Reshaping a minibinder against a Hymenobacter lipocalin

The target is a lipocalin family protein from Hymenobacter: MKNLFLVSVLSATLFSCQKEGVAQAELNDYPQTWRLVKMTGQFPASVTTGSALPWQETLAFRADSTFTKTRKQGDQKAETTGTFSLRRNADRQSVILTYPSKQELVNNCVASPKETLIFNADTLVSSALACDGPRLEYKLAQ

The starting binder has 64 residues: SILKEFKEVMTETVKLLRKLGFSKEEQVAVLYEIAKGYMKILKDSPEYEDFVEFFIEIVFKVLN

The two are predicted to dock like this:
Amino acid sequence: MKNLFLVSVLSATLFSCQKEGVAQAELNDYPQTWRLVKMTGQFPASVTTGSALPWQETLAFRADSTFTKTRKQGDQKAETTGTFSLRRNADRQSVILTYPSKQELVNNCVASPKETLIFNADTLVSSALACDGPRLEYKLAQ
Amino acid sequence: SILKEFKEVMTETVKLLRKLGFSKEEQVAVLYEIAKGYMKILKDSPEYEDFVEFFIEIVFKVLN
Repeated sequence: MKNLFLVSVLSATLFSCQKEGVAQAELNDYPQTWRLVKMTGQFPASVTTGSALPWQETLAFRADSTFTKTRKQGDQKAETTGTFSLRRNADRQSVILTYPSKQELVNNCVASPKETLIFNADTLVSSALACDGPRLEYKLAQ
Repeated sequence: SILKEFKEVMTETVKLLRKLGFSKEEQVAVLYEIAKGYMKILKDSPEYEDFVEFFIEIVFKVLN
């Protein structure tokens, strides 16, 4: 029965690793790139995805706690690099992006050069709906 | 606190709108108008990140 005990121990270990990974793991294997996959506009909102998105956008996260946001719209490209921090608030996991300046790439409703994103399952979500801006959903790319 | 009030108002509003049979799009539109009002108060507050996080989460719950 030696092999049955080893299988049981391995299974328990894997589940423990998954729990620890949920708190930090969504940004625990750097570099990571997240791609904009869905945009939700205002009421009456239309959801846009894929080639219907008004722009293409990525968030690249690096081990040194820096991020790069790249936005492509037609032939125009905008890119900026800043820092990020992870924040845990009870049952929420979030990322706070700090940009070098207030700029168009910052999806927020305030003068601050900070953007808040929330992890929700396999999705990273940013919203400026409170000021007539978009809700942006990203998924992990490779 | 104003943030605590915001959270309670948003939560109770979703419960009411669901009971009344509002579509998820209509519910988001109402939550959006409430959030615009509170954002004017909270935008320079140290509670701003918590406000944004809660708003994103409750909209996600309504849409899914």

The binder's second and third helices face a patch of strands and loops on the target. The strands offer Arg87, Arg92 and Arg135 alongside nonpolar Ile118 and Val125, while the loops supply Phe43, Cys109, Val110, Leu129, Ala130 and Asp132.

Every structure and outcome here is computed, and none is measured in an assay. Each mutant is compared with the reference, the best design up to that point. Replacements are always in the binder.

1. Glu25Asp, Ala29Glu and Glu53Gln come together. Glu25 has no lasting contact, Ala29 rests on the target's Phe43, and Glu53 pairs with its Arg87 while touching Ser94, Thr116 and Ile118. Predicted recognition of the target is poorer. The mutant cannot be placed reliably, so blaming the lost charge at 53 is only a guess.

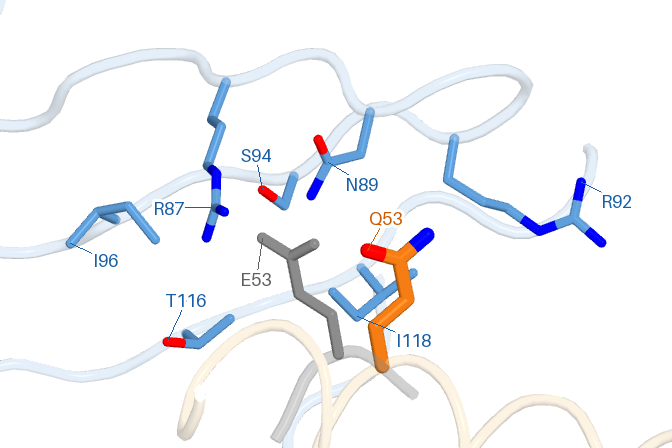
Glu53Gln near the target's Arg87, Ser94 and Ile118, with the old side chain gray, the new one orange and target residues blue. The close-ups each come from a single predicted structure, whose polar contacts are dashed; the text counts only contacts that most of the models share.

2. Lys36Gln replaces a lysine that lies against the target's Ala130 and forms a salt bridge with Asp132. Modelled binding probably persists unchanged. The pose is uncertain, however, so this is weak evidence that the bridge is dispensable.

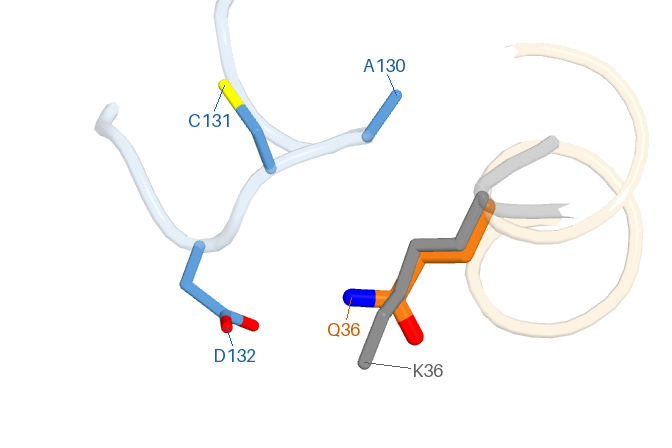
Lys36Gln beside the target's Ala130 and Asp132.

3. Glu57Asp shortens an acid that leans on the target's Arg92 and pairs with its charge. The mutant is predicted to bind about as strongly as the reference. Aspartate keeps the packing without the salt bridge, which apparently adds little.

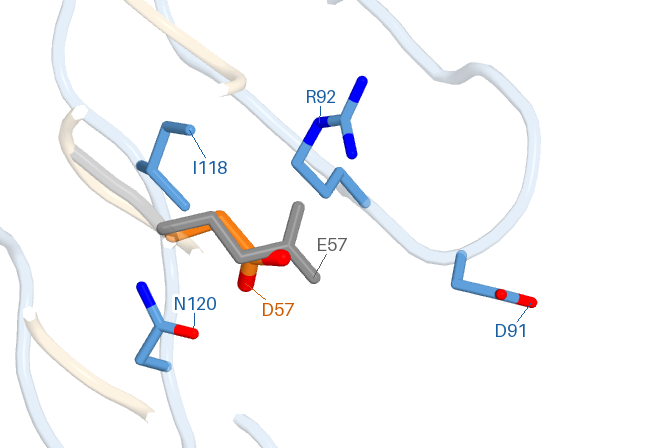
Glu57Asp with the target's Arg92 and Ile118.

4. Phe60Asn swaps an aromatic ring lying on the target's Asn120 for a small amide. In this model, it leaves the binder far better at binding, and the mutant becomes the reference. Asn60 still touches Asn120 and adds a hydrogen bond to the target's Arg135. These polar neighbours probably suit an amide better than a ring.

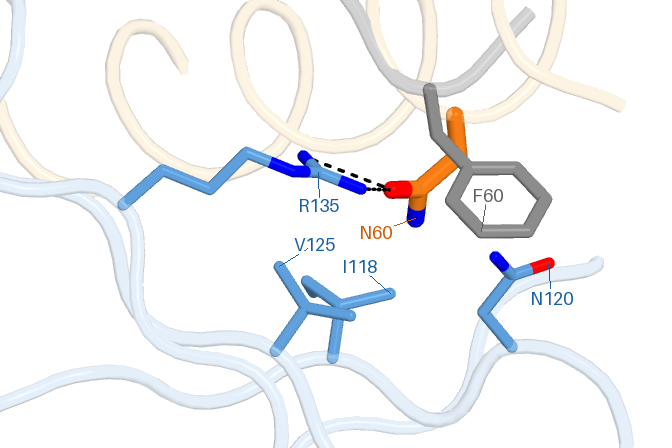
Phe60Asn near the target's Asn120 and Arg135.

5. Glu26Asp, Lys43Asp and Asn60Ala are combined. Glu26 grazes the target's Pro44, Lys43 grazes its Val110, and Asn60 bonds to its Arg135. Computed recognition is poorer. Ala60 still reaches the target's Asn120 but cannot make the hydrogen bond, a plausible cause, although the other replacements may contribute.

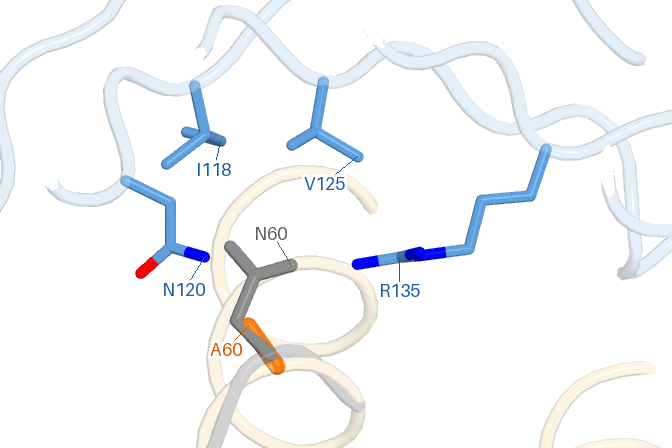
Asn60Ala with the target's Asn120 and Arg135.

6. Ala29Glu returns with Lys43Pro and Asp50Glu. Ala29 now sits on the target's Pro44, Lys43 brushes its Val110, and Asp50 engages its Arg87 and Asn89. Binding is expected to improve, and all three carry forward. Glu29 touches the target's Phe43, while Pro43 and Glu50 have no stable partner. The binder's Tyr48, meanwhile, gains packing on the target's Asn108 and Cys109 and a hydrogen bond to the Cys109 backbone. That closer fit may explain the gain, but no single replacement can be credited.

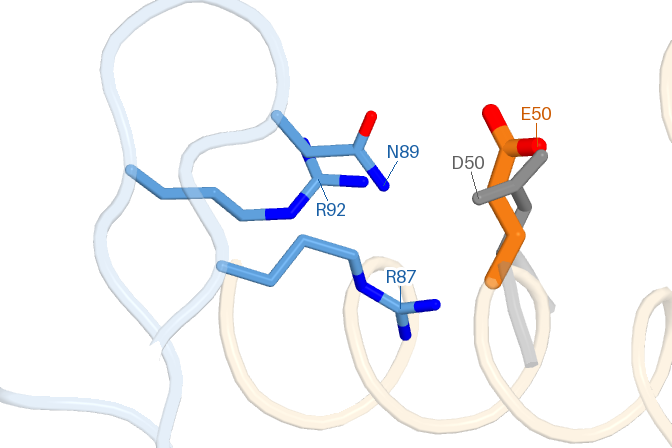
Asp50Glu near the target's Arg87 and Asn89.

7. Glu29Leu and Lys36Glu alter the residue on the target's Phe43 and the lysine paired with its Asp132. The mutant is predicted to bind less strongly than the reference. Leu29 moves to the target's Pro44, and Glu36 puts a negative charge near Asp132. Repulsion would explain why this fares worse than neutral glutamine did, though the leucine is not ruled out.

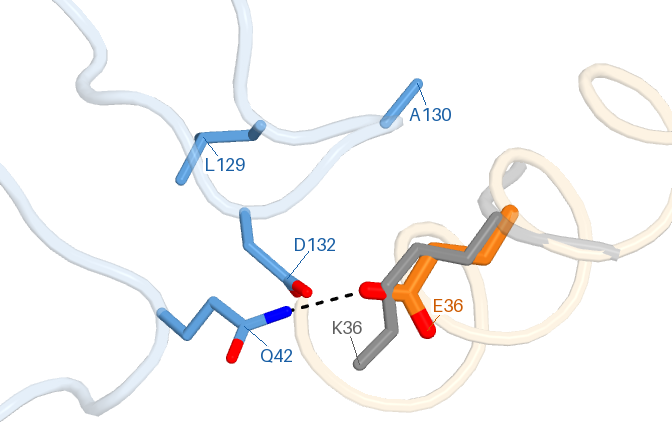
Lys36Glu facing the target's Ala130 and Asp132.

8. Tyr48Phe removes the hydroxyl from a residue that covers the target's Asn108, Cys109 and Val110 and bonds to the Cys109 backbone. In the model, the binder becomes far worse at binding. Phe48 retains only Val110, and the binder's Met39 and Phe51 slip off the target's Ala130. The hydroxyl seems to anchor the ring and the packing around it.

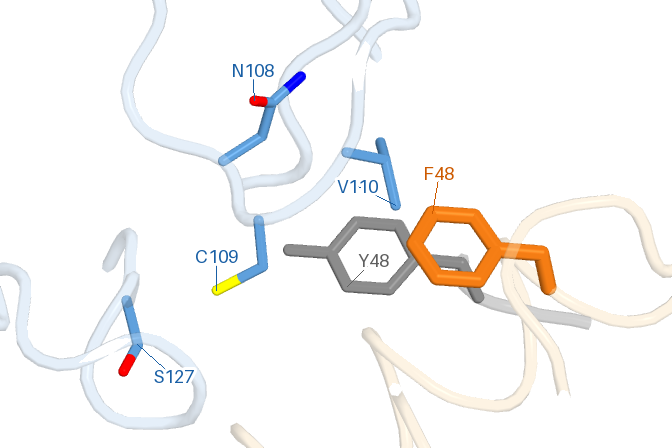
Tyr48Phe against the target's Asn108, Cys109 and Val110.

9. Tyr32Ile and Asp44Asn change residues resting on the target's Leu129 and Val110, respectively. Predicted recognition is better, and this mutant is the new reference. Ile32 stays on Leu129, while Asn44 only skims Val110. The binder's Lys36 gains a hydrogen bond to the target's Gln42, and its Phe55 reaches the target's Ala130. A smaller side chain at 32 may let the helices settle, but neither replacement is tested alone.

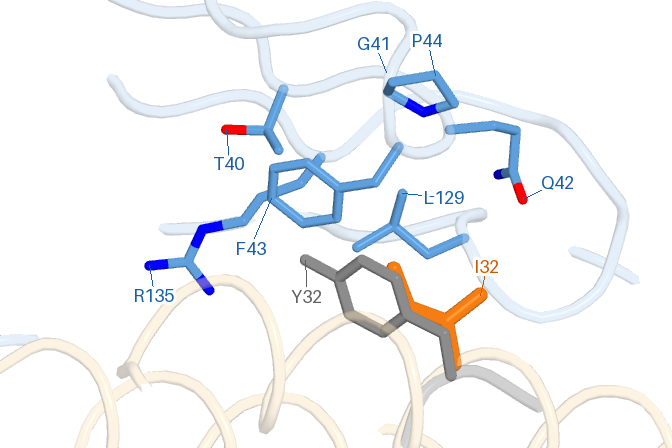
Tyr32Ile near the target's Gln42 and Leu129.

10. Glu29Asp, Ala35Phe and Phe54Tyr come next. Glu29 lightly touches the target's Phe43 and Pro44, Ala35 just reaches its Ala130, and Phe54 has no regular partner. Modelled binding deteriorates sharply. Asp29 loses touch, Tyr54 grazes the target's Arg92, and Phe35 presses on Ala130, which the binder's Met39 leaves. The bond from Lys36 to the target's Gln42 also goes. Crowding by the new ring at 35 is one possible cause.

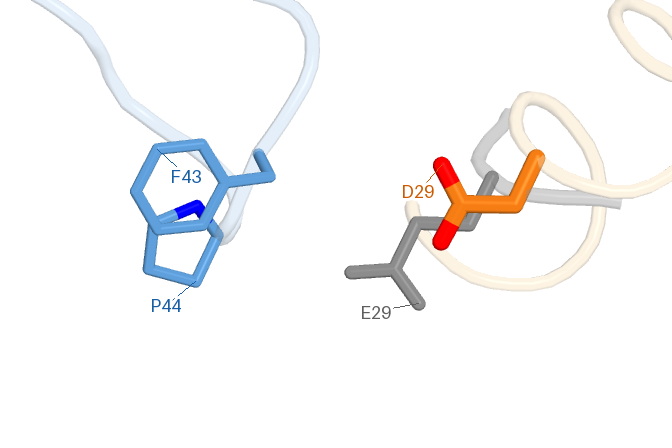
Glu29Asp beside the target's Phe43 and Pro44.

11. Val28Leu and Glu53Trp accompany Tyr48Phe. Val28 makes no consistent contact, Tyr48 holds the target's Cys109 loop, and Glu53 bridges its Arg87 and Arg92 and bonds to Ser94. The mutant is expected to bind far less strongly than the reference. Leu28 brushes the target's Thr40, Trp53 trades polar bonds for packing, and Phe48 again loses its backbone bond. Tyr48Phe was very costly alone, so the tryptophan's share is unclear.

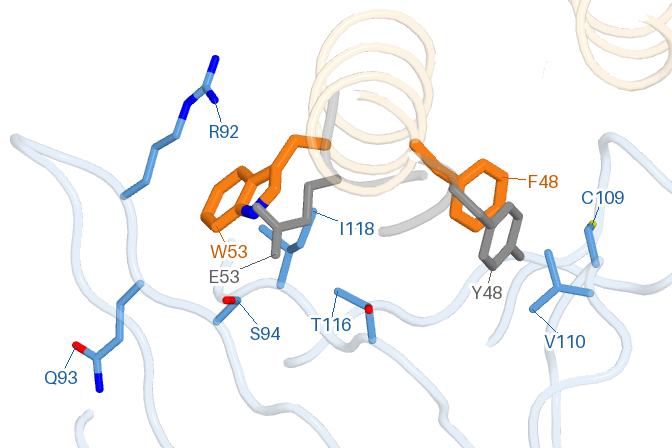
Glu53Trp and Tyr48Phe with the target's Arg92, Ser94, Cys109 and Val110.

12. Glu57Arg reverses a charge paired with the target's Arg92. In this model, the binder is no better or worse at binding. Arg57 lies along Arg92 despite their like charges and reaches the target's Ile118, while the binder's Glu53 lets go of Arg92 and Ser94. New packing may offset those losses. As with aspartate, a salt bridge at 57 looks optional.

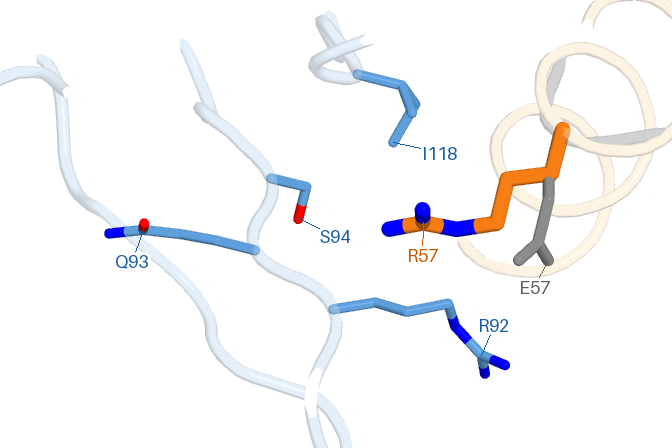
Glu57Arg near the target's Arg92 and Ile118.

13. Glu25Asp and Glu29Asp shorten two acids, the first without a steady partner and the second skimming the target's Phe43 and Pro44. Predicted recognition is intact. Asp25 stays unengaged and Asp29 settles on Pro44. This edge seems tolerant, which points to Ala35Phe or Phe54Tyr as the trouble in mutant 10.

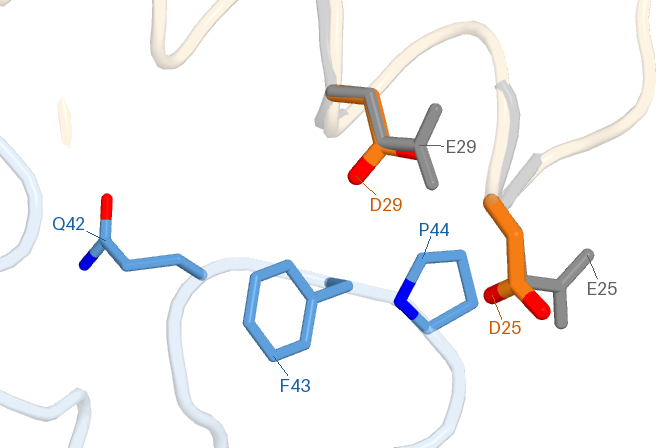
Glu29Asp and Glu25Asp near the target's Phe43 and Pro44.

14. Val9Thr, Met39Asp and Lys40Glu are combined. Only Met39 has regular contacts, on the target's Cys109 and Ala130. Computed binding deteriorates greatly. Asp39 keeps only Ala130, and the binder's Tyr48 loses its hold on the target's Asn108 and Cys109. A short acid probably fills this nonpolar spot poorly, though it is not tested separately.

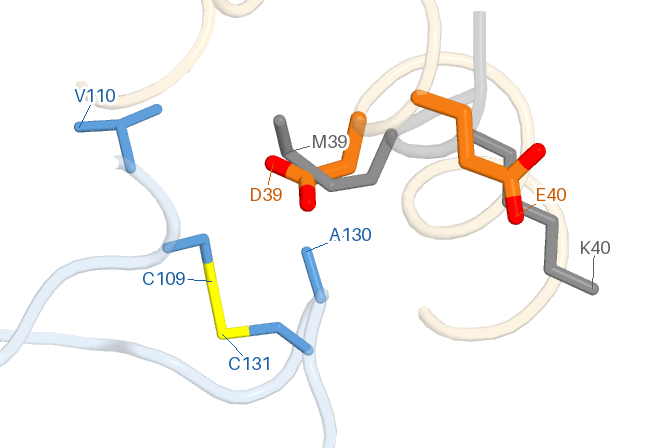
Met39Asp and Lys40Glu with the target's Cys109 and Ala130.

15. Lys36Ala and Glu49Lys change two charged residues. Lys36 engages the target's Gln42, Ala130 and Asp132, and Glu49 pairs with its Arg87. The mutant is predicted to bind far less strongly than the reference. No dependable pose emerges, so contacts cannot explain the result. Removing both salt bridges and putting a lysine near an arginine could be responsible.

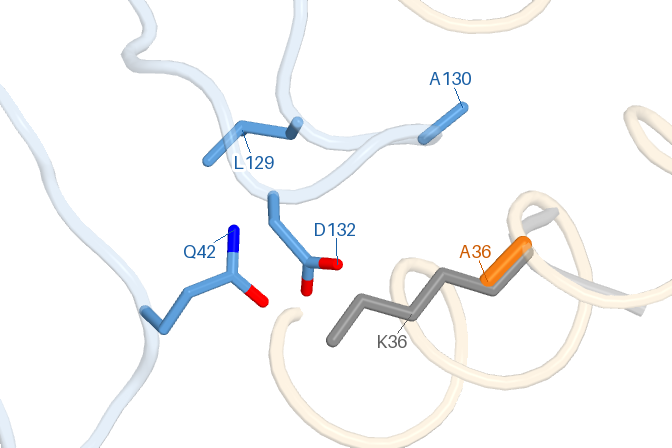
Lys36Ala, laid onto the earlier design's pose, near the target's Gln42 and Asp132.

16. Glu53Pro, Phe55Tyr and Leu63Ser all fall in the third helix. Glu53 pairs with the target's Arg87 and Arg92, Phe55 lies on its Leu129 and Ala130, and Leu63 brushes its Arg135. The binder appears worse at binding in the model. Pro53 forms no salt bridges, Ser63 loses contact, and Tyr55 exchanges Leu129 for a bond to the target's Ser127 backbone. The binder's Tyr48 also loses its hydrogen bond. Proline may distort the helix, but the causes cannot be separated.

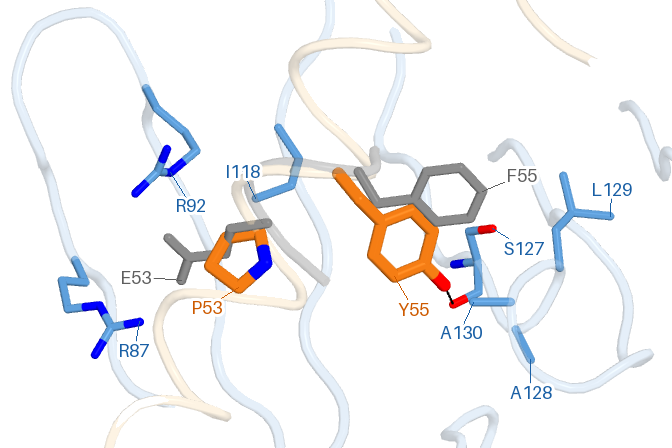
Glu53Pro and Phe55Tyr with the target's Arg87, Arg92, Ser127 and Leu129.

17. Lys36Glu, now alone, replaces the lysine touching the target's Gln42, Ala130 and Asp132. Predicted recognition is poorer. Glu36 keeps Ala130, loses the Gln42 bond and sits close to Asp132. Since glutamine seemed tolerated earlier, repulsion is a likelier explanation than the missing salt bridge alone.

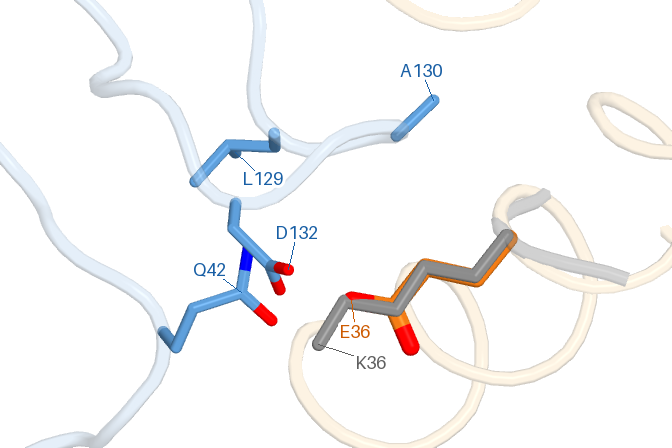
Lys36Glu with the target's Gln42, Ala130 and Asp132.

The best design is mutant 9, which carries Ala29Glu, Tyr32Ile, Lys43Pro, Asp44Asn, Asp50Glu and Phe60Asn. Its interface is modelled with confidence, and it is predicted to bind far better than the starting binder: SILKEFKEVMTETVKLLRKLGFSKEEQVEVLIEIAKGYMKILPNSPEYEEFVEFFIEIVNKVLN

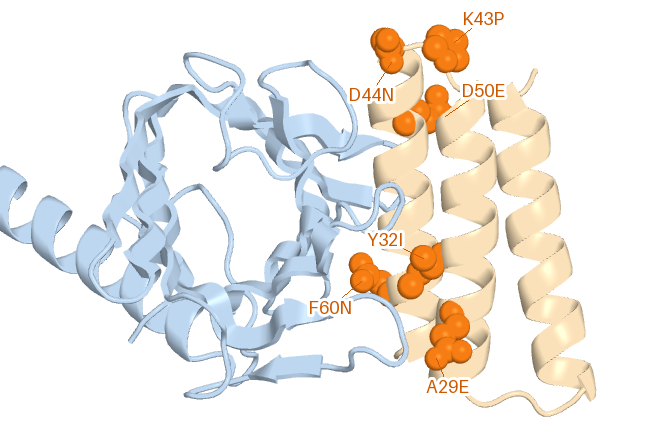
The whole final complex, with the target pale blue, the binder pale orange and side chains that differ from the start as orange spheres.

For this target, the predictions most clearly favor two hydrogen-bonding side chains on the binder: tyrosine at 48, reaching the target's Cys109 backbone, and asparagine at 60, meeting its Asn120 and Arg135. Phenylalanine does much worse at either position.

Between them, the favored design is nonpolar. Its Ile32, Met39, Phe51 and Phe55 cover the target's Leu129 and Ala130, and its Val52 and Ile56 lie on the strands around the target's Thr116, Ile118 and Val125. Bulk at 35 and an acid at 39 look risky, although both come only in combined mutants.

Around that core, the predictions favor lysine at 36, facing the target's Asp132, and disfavor glutamate there. More tentatively, they favor acids at 49 and 53, facing the target's Arg87 and Arg92, and keeping proline out of the third helix. Binder positions 25, 29 and 57 appear to leave the most freedom.